Researcher: This antibody Fv covers a patch of loops, helices and strands on a bacterial parvulin-like PPIase, where hydrophobic side chains lie among polar ones.

The target sequence is: MPQAEARHILVEDETLCAELKSKIQNGEDFSEVAKTHSICPSSQQGGDLGKFGPGQMVQEFDSVVFSTDLNEVQGPIKTQFGYHLIEVTSRTD

The starting binder is: VH: QVQLVQSGAEVKKPGASVKVSCKASGYNILDYLYHWVRQAPGQGLEWMGRIFAYKGVTKYAPRLQDRVTMTRDTSTSTVYMELSSLRSEDTAVYYCARDLILYPPSEFYWGQGTTVTVSS VL: DVVMTQSPLSLPVTLGQPASISCKSSQSLDDEDLLSTLNWFQQRPGQSPRRLIYEYSKRESGVPDRFSGSGSGTDFTLKISRVEAEDVGVYYCMQDSADSATFGQGTRLEIK

The two are predicted to dock like this:
């Protein structure tokens, strides 16, 4: 079964989410942006979610993780929790 | 074992406030969000709002946003809902419910409910 | 605000027969302004509710496979393939989004 590792940043505001994406694309460290801004408890680990398989996360998040390129920041992605930036750091088949 | 235990029944007069507590045990409250839902006698469920326990970020139902406050105390593993300016139509059973951030297979757990009666 | 409308509001069913409950939303749950999901809850008499279905059709852990959810957009259905005595209670749909959640008015399932 495929598995992925990803990190994310969750914020309540779409505009903030887009601003944080720009900051990361301009060289700010994803982990430090997550520790500062993310409302998810994974913030304490720089947004790291560890390993998971398909269907273990909410649908919109799962779609992104198992369809996008590695090491590219995706988002803003909306879920029932708010707006996410997502970066898949590894994926197996 | 995972449990959500709510504070006991309350009787209040119109114009007062009530603060209902919901205590988590068996897990870290910071990993979850908590909904508050009420049910007036013989009526359906009404969503009141939610709180992300990690940073205390809240969202309230528009009908209630002027009167409801949700907070948490991480040192006691407790979330709170306070409703002010009580009216007789606020008589209801108030539930807290835990929801997991990102991981939907986690069981959606409800507290046992707290009866709040508002009478003159 | 998103209104969830259930039908029927009262559903008498013979033991062992199927039951079907409809839920309609005033706005598509797939609308990019909303991006919501659909849940189903059961409340047995005298008990707190429990979730049966999340994300339209996914069964919560411990929920029997006689319960199924379907639908998209504005139209959703909860089906019970063979009603059992313990299925008596009130069933609610709920839309859940980043901004709000809304319940339907409930459907009371009774054994006739």
């Amino acid at each position: 079964m495929p598995q992925a590792e990803a990190r994310h940043i969750l914020v309540e505001d779409e505009t903030l989410c887009a601003e944080l994406k720009s900051k990361i694309q301009n060289g700010e460290d994803f982990s430090e942006v997550a520790k500062t801004h993310s409302i998810c408890p994974s913030s304490q680990q720089g947004g790291d979610l560890g390993k998971f398989g398909p269907g273990q996360m909410v649908q919109e998040f799962d779609s992104v993780v198992f369809s996008t390129d590695l090491n590219e920041v995706q988002g803003p992605i909306k879920t029932q929790f708010g707006y996410h930036l997502i970066e898949v750091t590894s994926r197996t088949d | 074992q995972v449990q959500l235990v709510q504070s006991g029944a309350e009787v209040k007069k119109p114009g007062a406030s009530v603060k209902v507590s919901c205590k988590a045990s068996g897990y870290n409250i910071l990993d979850y969000l908590y909904h508050w839902v009420r049910q007036a006698p013989g009526q359906g469920l009404e969503w009141m709002g939610r709180i992300f326990a990690y940073k205390g970020v809240t969202k309230y139902a528009p009908r209630l946003q002027d009167r409801v406050t949700m907070t948490r105390d991480t040192s006691t593993s407790t979330v709170y809902m306070e409703l002010s300016s009580l009216r007789s139509e606020d008589t209801a059973v108030y539930y807290c419910a835990r929801d997991l951030i990102l991981y939907p297979p986690s069981e959606f757990y409800w507290g046992q409910g707290t009866t709040v009666t508002v009478s003159s | 605000d998103v209104v969830m409308t259930q039908s029927p509001l009262s559903l008498p069913v013979t033991l062992g027969q199927p039951a079907s409950i409809s839920c309609k939303s005033s706005q598509s749950l797939d609308d990019e302004d909303l991006l919501s999901t659909l849940n189903w809850f059961q409340q047995r008499p005298g008990q707190s509710p429990r979730r049966l279905i999340y994300e339209y059709s996914k069964r919560e852990s411990g929920v029997p496979d006689r319960f199924s959810g379907s639908g998209s957009g504005t139209d959703f259905t909860l089906k019970i393939s063979r009603v059992e005595a313990e299925d008596v209670g009130v069933y609610y749909c709920m839309q859940d989004s980043a901004d709000s959640a809304t319940f339907g008015q409930g459907t009371r399932l009774e054994i006739k």

Modeller: Every structure here, and every gain, loss or tie, is a computed estimate rather than a measurement. Binder residues carry HC or LC for heavy or light chain, and unmarked residues are the target's. Numbering is sequential along each chain. Each round starts from the best design so far, the parent.

Researcher: Does HC I101Y + LC E32Y leave the target bound more firmly than the parent does?

Modeller: No, less firmly, by prediction. In CDR-H3, HC Ile101 rests against Phe81, and tyrosine also reaches Cys40 and Pro41. However, HC Leu102 loses His84 and HC Pro104 loses Val58, so the ring may displace its loop. LC position 32 only grazes the target either way. Neither substitution can be blamed alone.

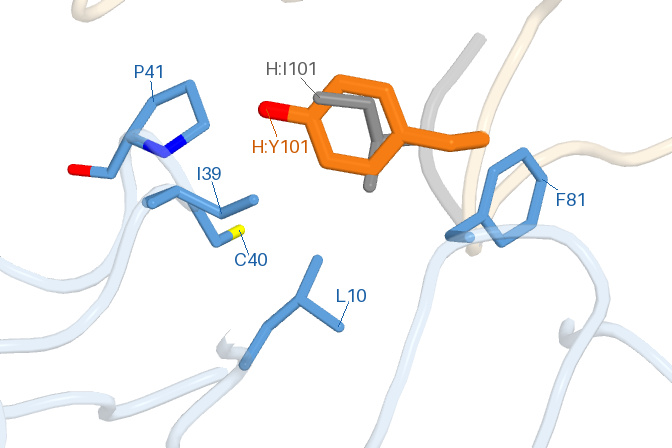
HC I101Y is shown near Cys40, Pro41 and Phe81, with the old side chain gray, the new orange and target residues blue. Each close-up shows one of several predicted models, with close polar atoms joined by dashes; a bond that most other predictions lack is treated as absent in the text.

Researcher: Does HC K55L + LC L34W bind less or more avidly than the parent?

Modeller: Far less avidly, the predictions say. In CDR-H2, leucine keeps HC Lys55's contact with Ile39 but cannot supply its hydrogen bond to the Ser38 backbone. In CDR-L1, LC Leu34's backbone bond to Lys78 gives way to a glancing contact. Either lost bond could contribute.

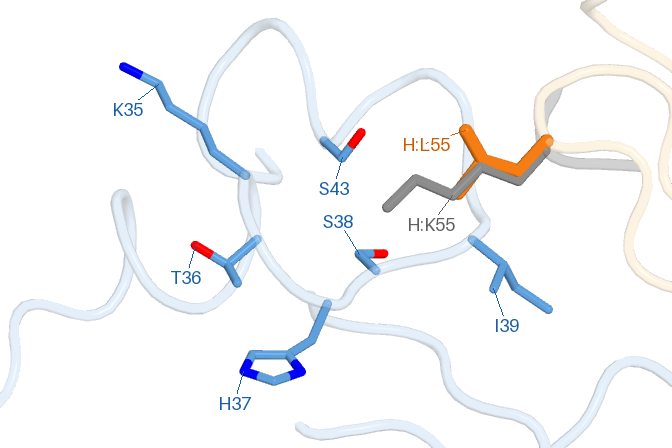
HC K55L is shown beside Ser38 and Ile39.

Researcher: Would you expect HC V57T + LC Y56V to help engage the target?

Modeller: No, it is expected to hinder engagement. Threonine meets Glu12 and Ile39 as HC Val57 does in CDR-H2, though its hydroxyl may suit Ile39 less. In CDR-L2, LC Tyr56's faint contact with Gln59 disappears, as does LC Glu55's packing there. The two effects cannot be separated.

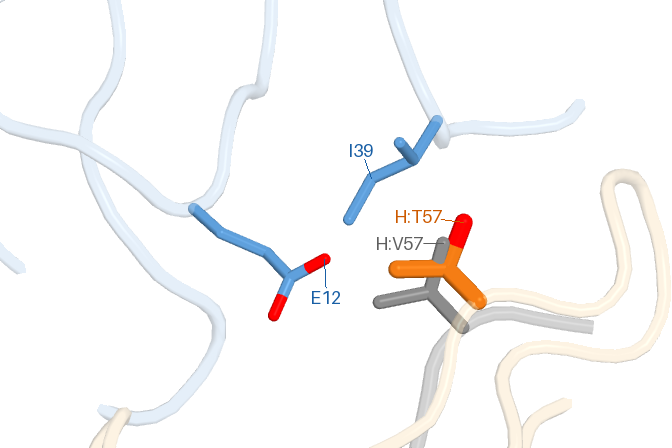
HC V57T is shown with Glu12 and Ile39.

Researcher: How does HC F52W stack up against the parent on binding?

Modeller: Far behind it, as modelled. Both rings lie against Ile39 and Phe81 from CDR-H2, but LC Glu55 loses its hold on Val58 and Gln59, including a hydrogen bond. The larger ring may shift how the whole Fv sits.

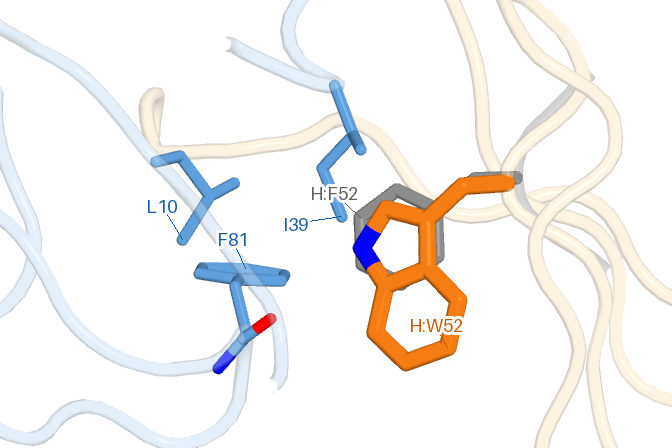
HC F52W is shown with Leu10, Ile39 and Phe81.

Researcher: Is HC L102W neutral as far as binding goes?

Modeller: No, it's predicted to be strongly detrimental. HC Leu102 sits in a pocket formed by His8, Leu49, Met57, Phe61 and His84, and makes a backbone-to-backbone hydrogen bond with Val58. Tryptophan adds packing against Val58 and Phe81 but loses that bond, suggesting that its bulk pushes the main chain out of position.

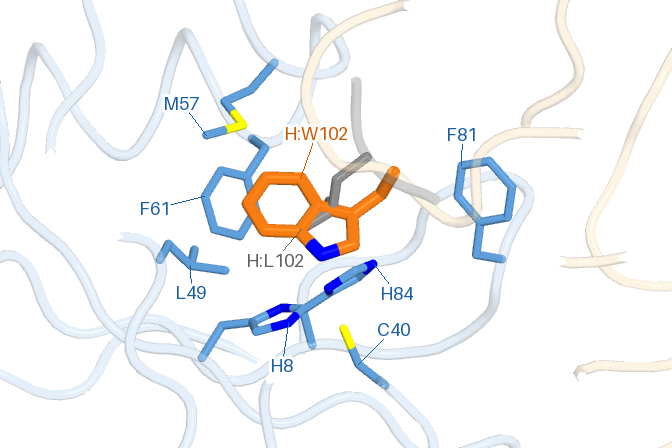
HC L102W is shown among His8, Leu49, Met57, Phe61 and His84.

Researcher: Does HC L102P + HC Y103R hold the target more firmly than the parent?

Modeller: No, the computed hold is weaker. Proline keeps the Val58 bond and trades His84 for Phe81. Arginine retains HC Tyr103's contact with Met57 and adds a hydrogen bond to the Leu49 backbone. Elsewhere, LC Asp99 loses its salt bridge to Lys78. This round alone cannot assign the cost.

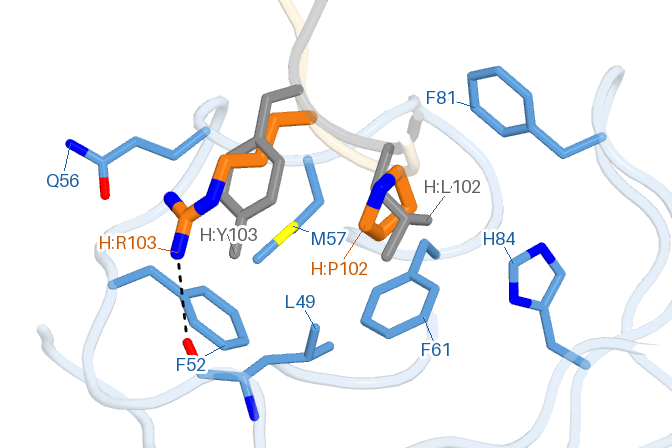
HC L102P + HC Y103R is shown with Leu49, Met57, Phe61 and Phe81.

Researcher: Does HC K55R + HC Y103E bind less or more avidly?

Modeller: About equally avidly, by prediction, so the parent stays. HC Arg55 keeps lysine's contacts and adds hydrogen bonds to Ser43 and the Lys35 backbone. HC Glu103 gives up tyrosine's packing, merely brushing Gln56 and Met57. A gain and a loss may be cancelling.

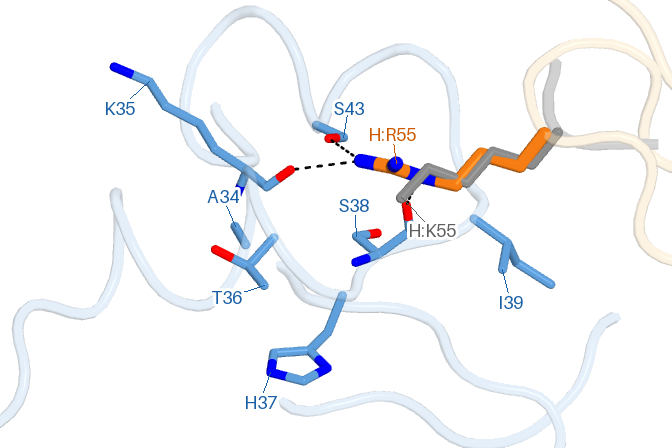
HC K55R is shown with Lys35, Ser38, Ile39 and Ser43.

Researcher: Would you expect HC L30M to help the binder engage?

Modeller: No, modelled engagement seems unaffected, and leucine stays. HC Leu30 in CDR-H1 skims Pro41, while methionine skims Pro41 and Gln44. The position is probably too peripheral for this exchange to matter.

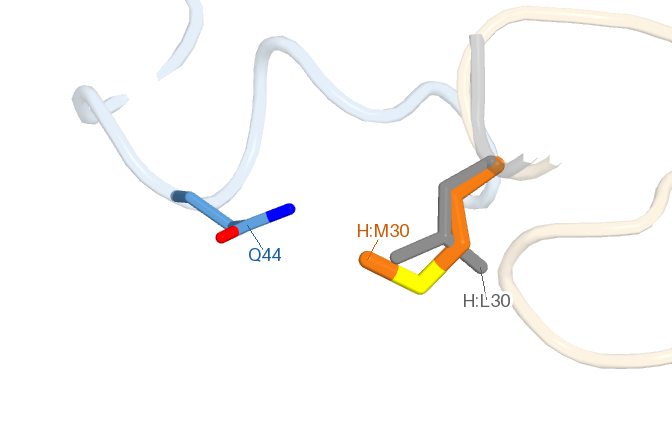
HC L30M is shown near Gln44.

Researcher: How does HC V57M compare with the parent?

Modeller: It falls behind in predicted binding. Methionine still meets Glu12 but loses Ile39. Taken with the threonine variant, this suggests that a compact, nonpolar side chain suits the spot.

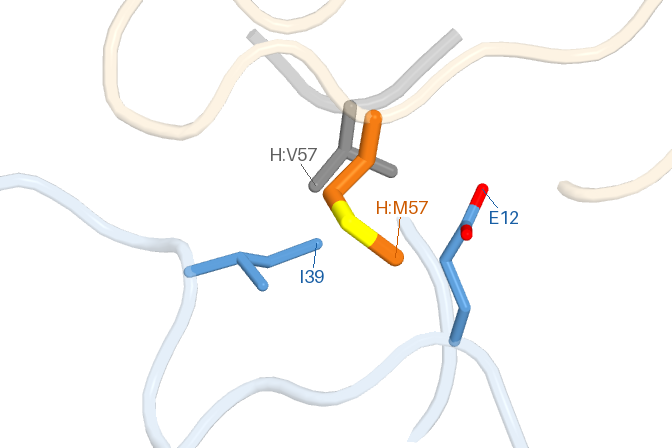
HC V57M is shown beside Glu12 and Ile39.

Researcher: Is HC L102K a neutral substitution?

Modeller: No, it's computed to be highly detrimental. The variant has no reliably predicted placement, so its contacts cannot be described. Burying a charge where leucine meets Leu49, Met57 and Phe61 would plausibly be costly.

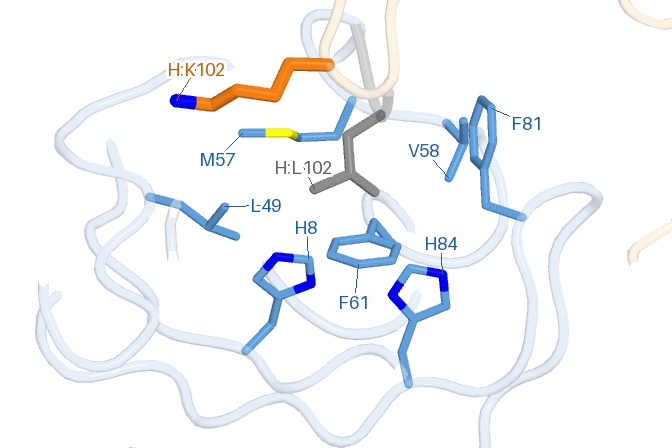
HC L102K is shown with Leu49, Met57, Val58 and Phe61.

Researcher: Does HC Y103R alone leave the target bound more firmly?

Modeller: Yes, more firmly in the predictions, and this variant becomes the parent. Arginine's long stem preserves the Met57 packing, while the residue gains a hydrogen bond to the Leu49 backbone, a likely source of the improvement. HC Tyr54 also switches from packing against Ser43 to hydrogen bonding with it. This points to proline as the liability in the earlier pair.

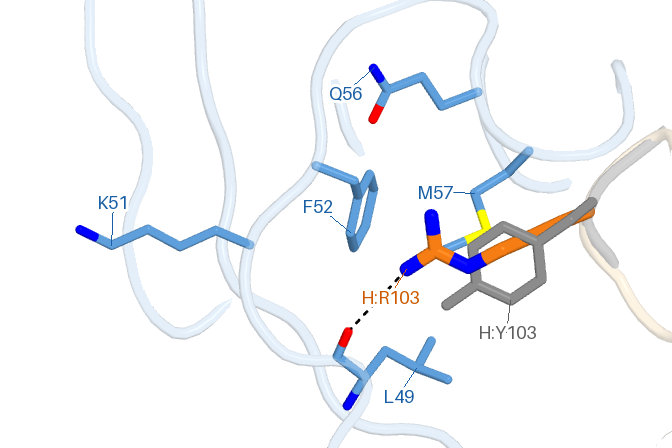
HC Y103R is shown with Leu49, Gln56 and Met57.

Researcher: Does HC L102P + LC L35Y bind less or more avidly than this new parent?

Modeller: Much less avidly, as computed. Proline again exchanges His84 for Phe81, and tyrosine lies against Lys78 just as LC Leu35 does in CDR-L1. HC Tyr54 loses Ile39, though contacts appear elsewhere. Proline's rigid ring may fit poorly, but the contacts don't explain so large a drop, and tyrosine may share the blame.

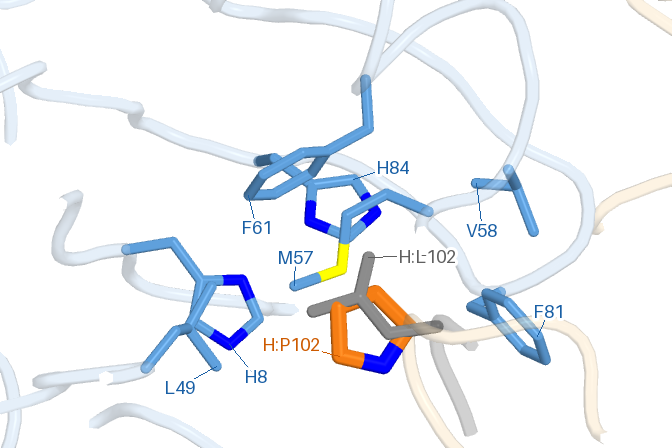
HC L102P is shown with Val58, Phe81 and His84.

Researcher: Should HC L102N help engagement?

Modeller: No, it is predicted to hinder it. Asparagine keeps the Val58 backbone bond and adds a hydrogen bond to His8, but all of leucine's packing disappears. The two are similar in size, so the pocket seems to value hydrophobic contact above an extra polar bond.

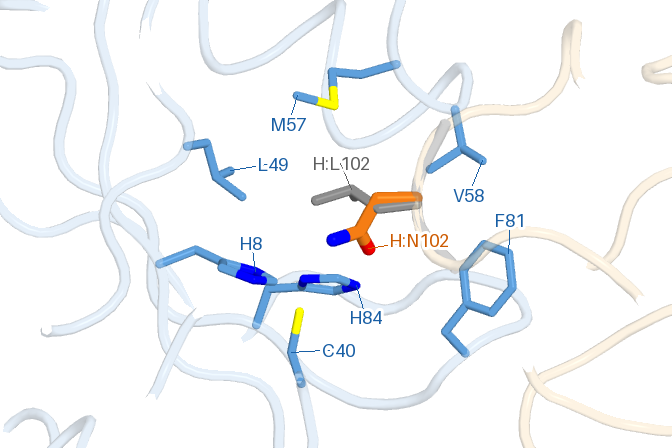
HC L102N is shown with His8, Leu49, Met57 and Val58.

Researcher: Where does HC L102Y stand against the parent?

Modeller: Far behind on modelled binding. Tyrosine keeps the Val58 bond and reaches Cys40, but loses Phe61 and His84, and the salt bridge from LC Asp99 to Lys78 goes too. Even with the backbone bond intact, a large aromatic appears to fit badly.

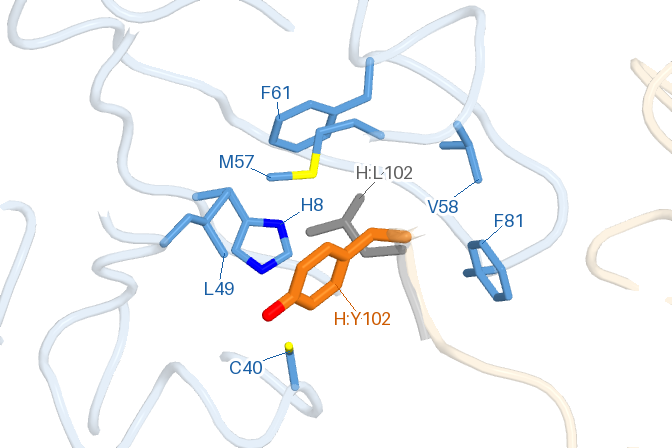
HC L102Y is shown with His8, Cys40, Met57 and Phe61.

Researcher: Is HC L100E + LC S36A neutral for binding?

Modeller: No, it's predicted to be beneficial, and both substitutions carry forward. HC position 100 in CDR-H3 only grazes Phe81 before and after, and LC position 36 in CDR-L1 makes no lasting target contact. Elsewhere, HC Arg50 and HC Lys55 gain hydrogen bonds to the backbones of Gln80 and Thr36 respectively, while HC Tyr54 and HC Lys55 leave Ile39. The effect may be indirect, through loop shape, and neither substitution can take sole credit.

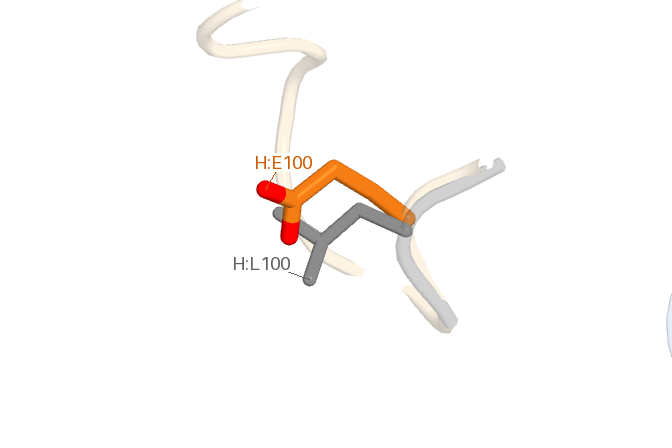
HC L100E is shown with no target residue close enough to draw.

Researcher: Is the target held more firmly with HC P104L?

Modeller: Yes, the modelled hold is firmer, and leucine joins the parent. HC Pro104 in CDR-H3 lies against Gln56 and Met57. Leucine keeps both, reaches Val58 and forms a backbone-to-backbone hydrogen bond with Gln56. Replacing proline frees the main chain and supplies an amide hydrogen, which may allow that bond.

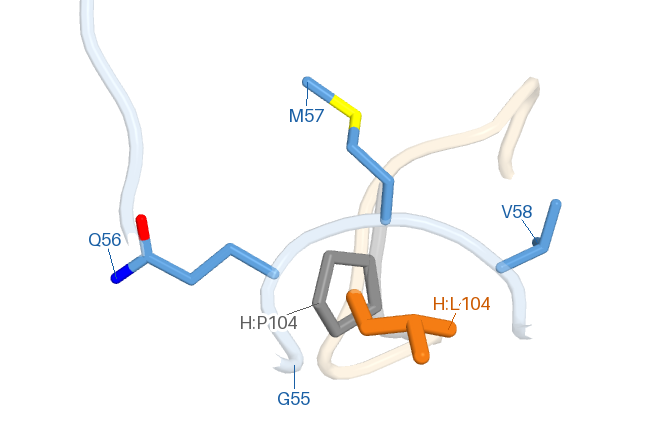
HC P104L is shown with Gln56, Met57 and Val58.

Researcher: Does HC I101M + LC A98V bind less or more avidly than that parent?

Modeller: Less avidly, by prediction. HC Ile101 now touches Pro41 and Phe81, and methionine trades Phe81 for Cys40. In CDR-L3, valine keeps LC Ala98's backbone bond with Gln80 and adds packing against Phe81 and Gly82. HC Lys55 loses its Lys35 bond and Ser38 packing. The rearrangement around Phe81 may be unfavorable, but either substitution could be responsible.

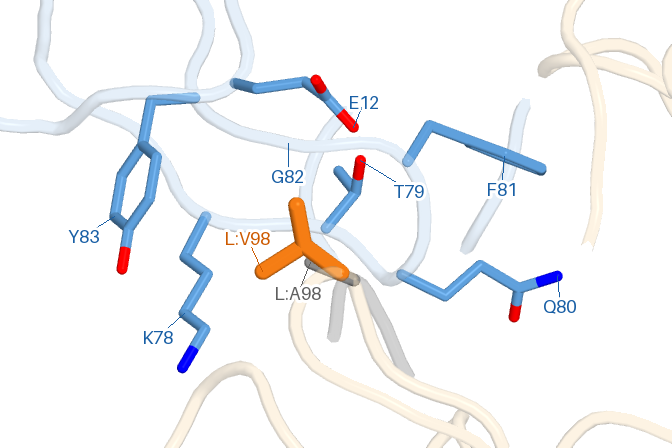
LC A98V is shown with Gln80, Phe81 and Gly82.

Researcher: Would you expect HC L104D to help the binder engage?

Modeller: No, I'd expect it to hinder engagement. Aspartate keeps the Gln56 bond and the contacts with Gln56 and Met57, but loses Val58, and LC Glu55 loses its bond to the Gln59 backbone. Leucine's advantage therefore seems to involve its nonpolar side chain too.

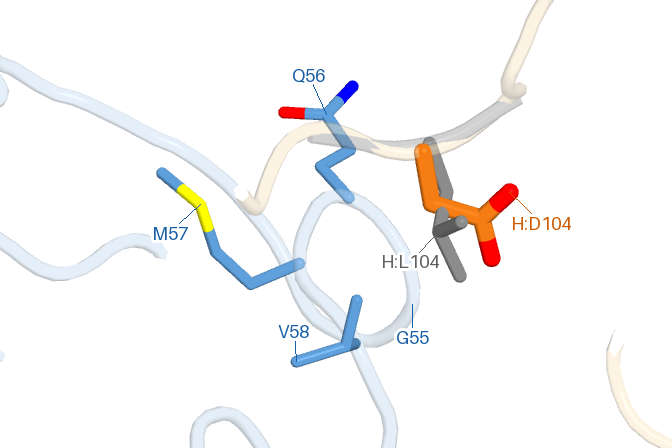
HC L104D is shown beside Gln56, Met57 and Val58.

Researcher: Which design comes out best overall?

Modeller: The one carrying HC L100E + HC Y103R + HC P104L + LC S36A. It is predicted to bind far better than the start, with a confidently modelled interface.

Its sequence is: VH: QVQLVQSGAEVKKPGASVKVSCKASGYNILDYLYHWVRQAPGQGLEWMGRIFAYKGVTKYAPRLQDRVTMTRDTSTSTVYMELSSLRSEDTAVYYCARDEILRLPSEFYWGQGTTVTVSS VL: DVVMTQSPLSLPVTLGQPASISCKSSQSLDDEDLLATLNWFQQRPGQSPRRLIYEYSKRESGVPDRFSGSGSGTDFTLKISRVEAEDVGVYYCMQDSADSATFGQGTRLEIK

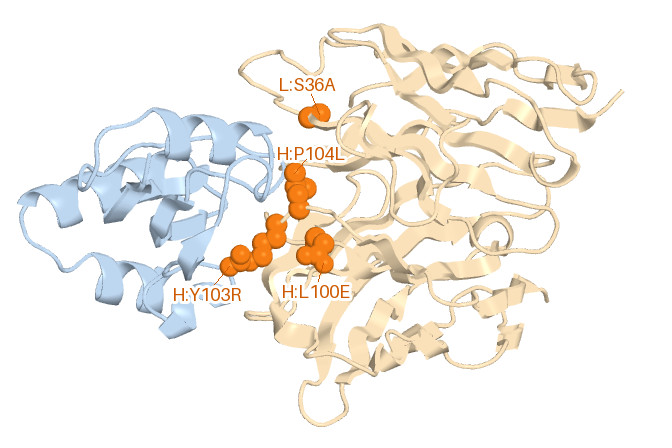
The whole final complex is shown with the target pale blue, the binder pale orange and side chains that differ from the start as orange spheres.

Researcher: What does this target want from a binder?

Modeller: The predictions favor a CDR-H3 that combines hydrophobic packing with hydrogen bonds to the target's backbone. That means leucine at HC 102 for the pocket of Leu49, Met57 and Phe61, arginine at HC 103 to lie along Met57 and bond to Leu49, and leucine at HC 104 to pair with Gln56 and cover Val58. HC Glu100 and LC Ala36 are favored as a pair, for unclear reasons.

Around Ile39, the predictions prefer phenylalanine to tryptophan at HC 52, and valine to methionine at HC 57. More tentatively, since the evidence comes from paired substitutions, they favor a long hydrogen bond donor at HC 55, isoleucine at HC 101 against Phe81, and keeping LC Leu34 and LC Leu35 near Lys78.

They argue against large aromatics, lysine, asparagine or proline at HC 102, and against proline or aspartate at HC 104. A bigger side chain that touches more of this target can still lower predicted binding, especially when hydrogen bonds or neighboring contacts are lost.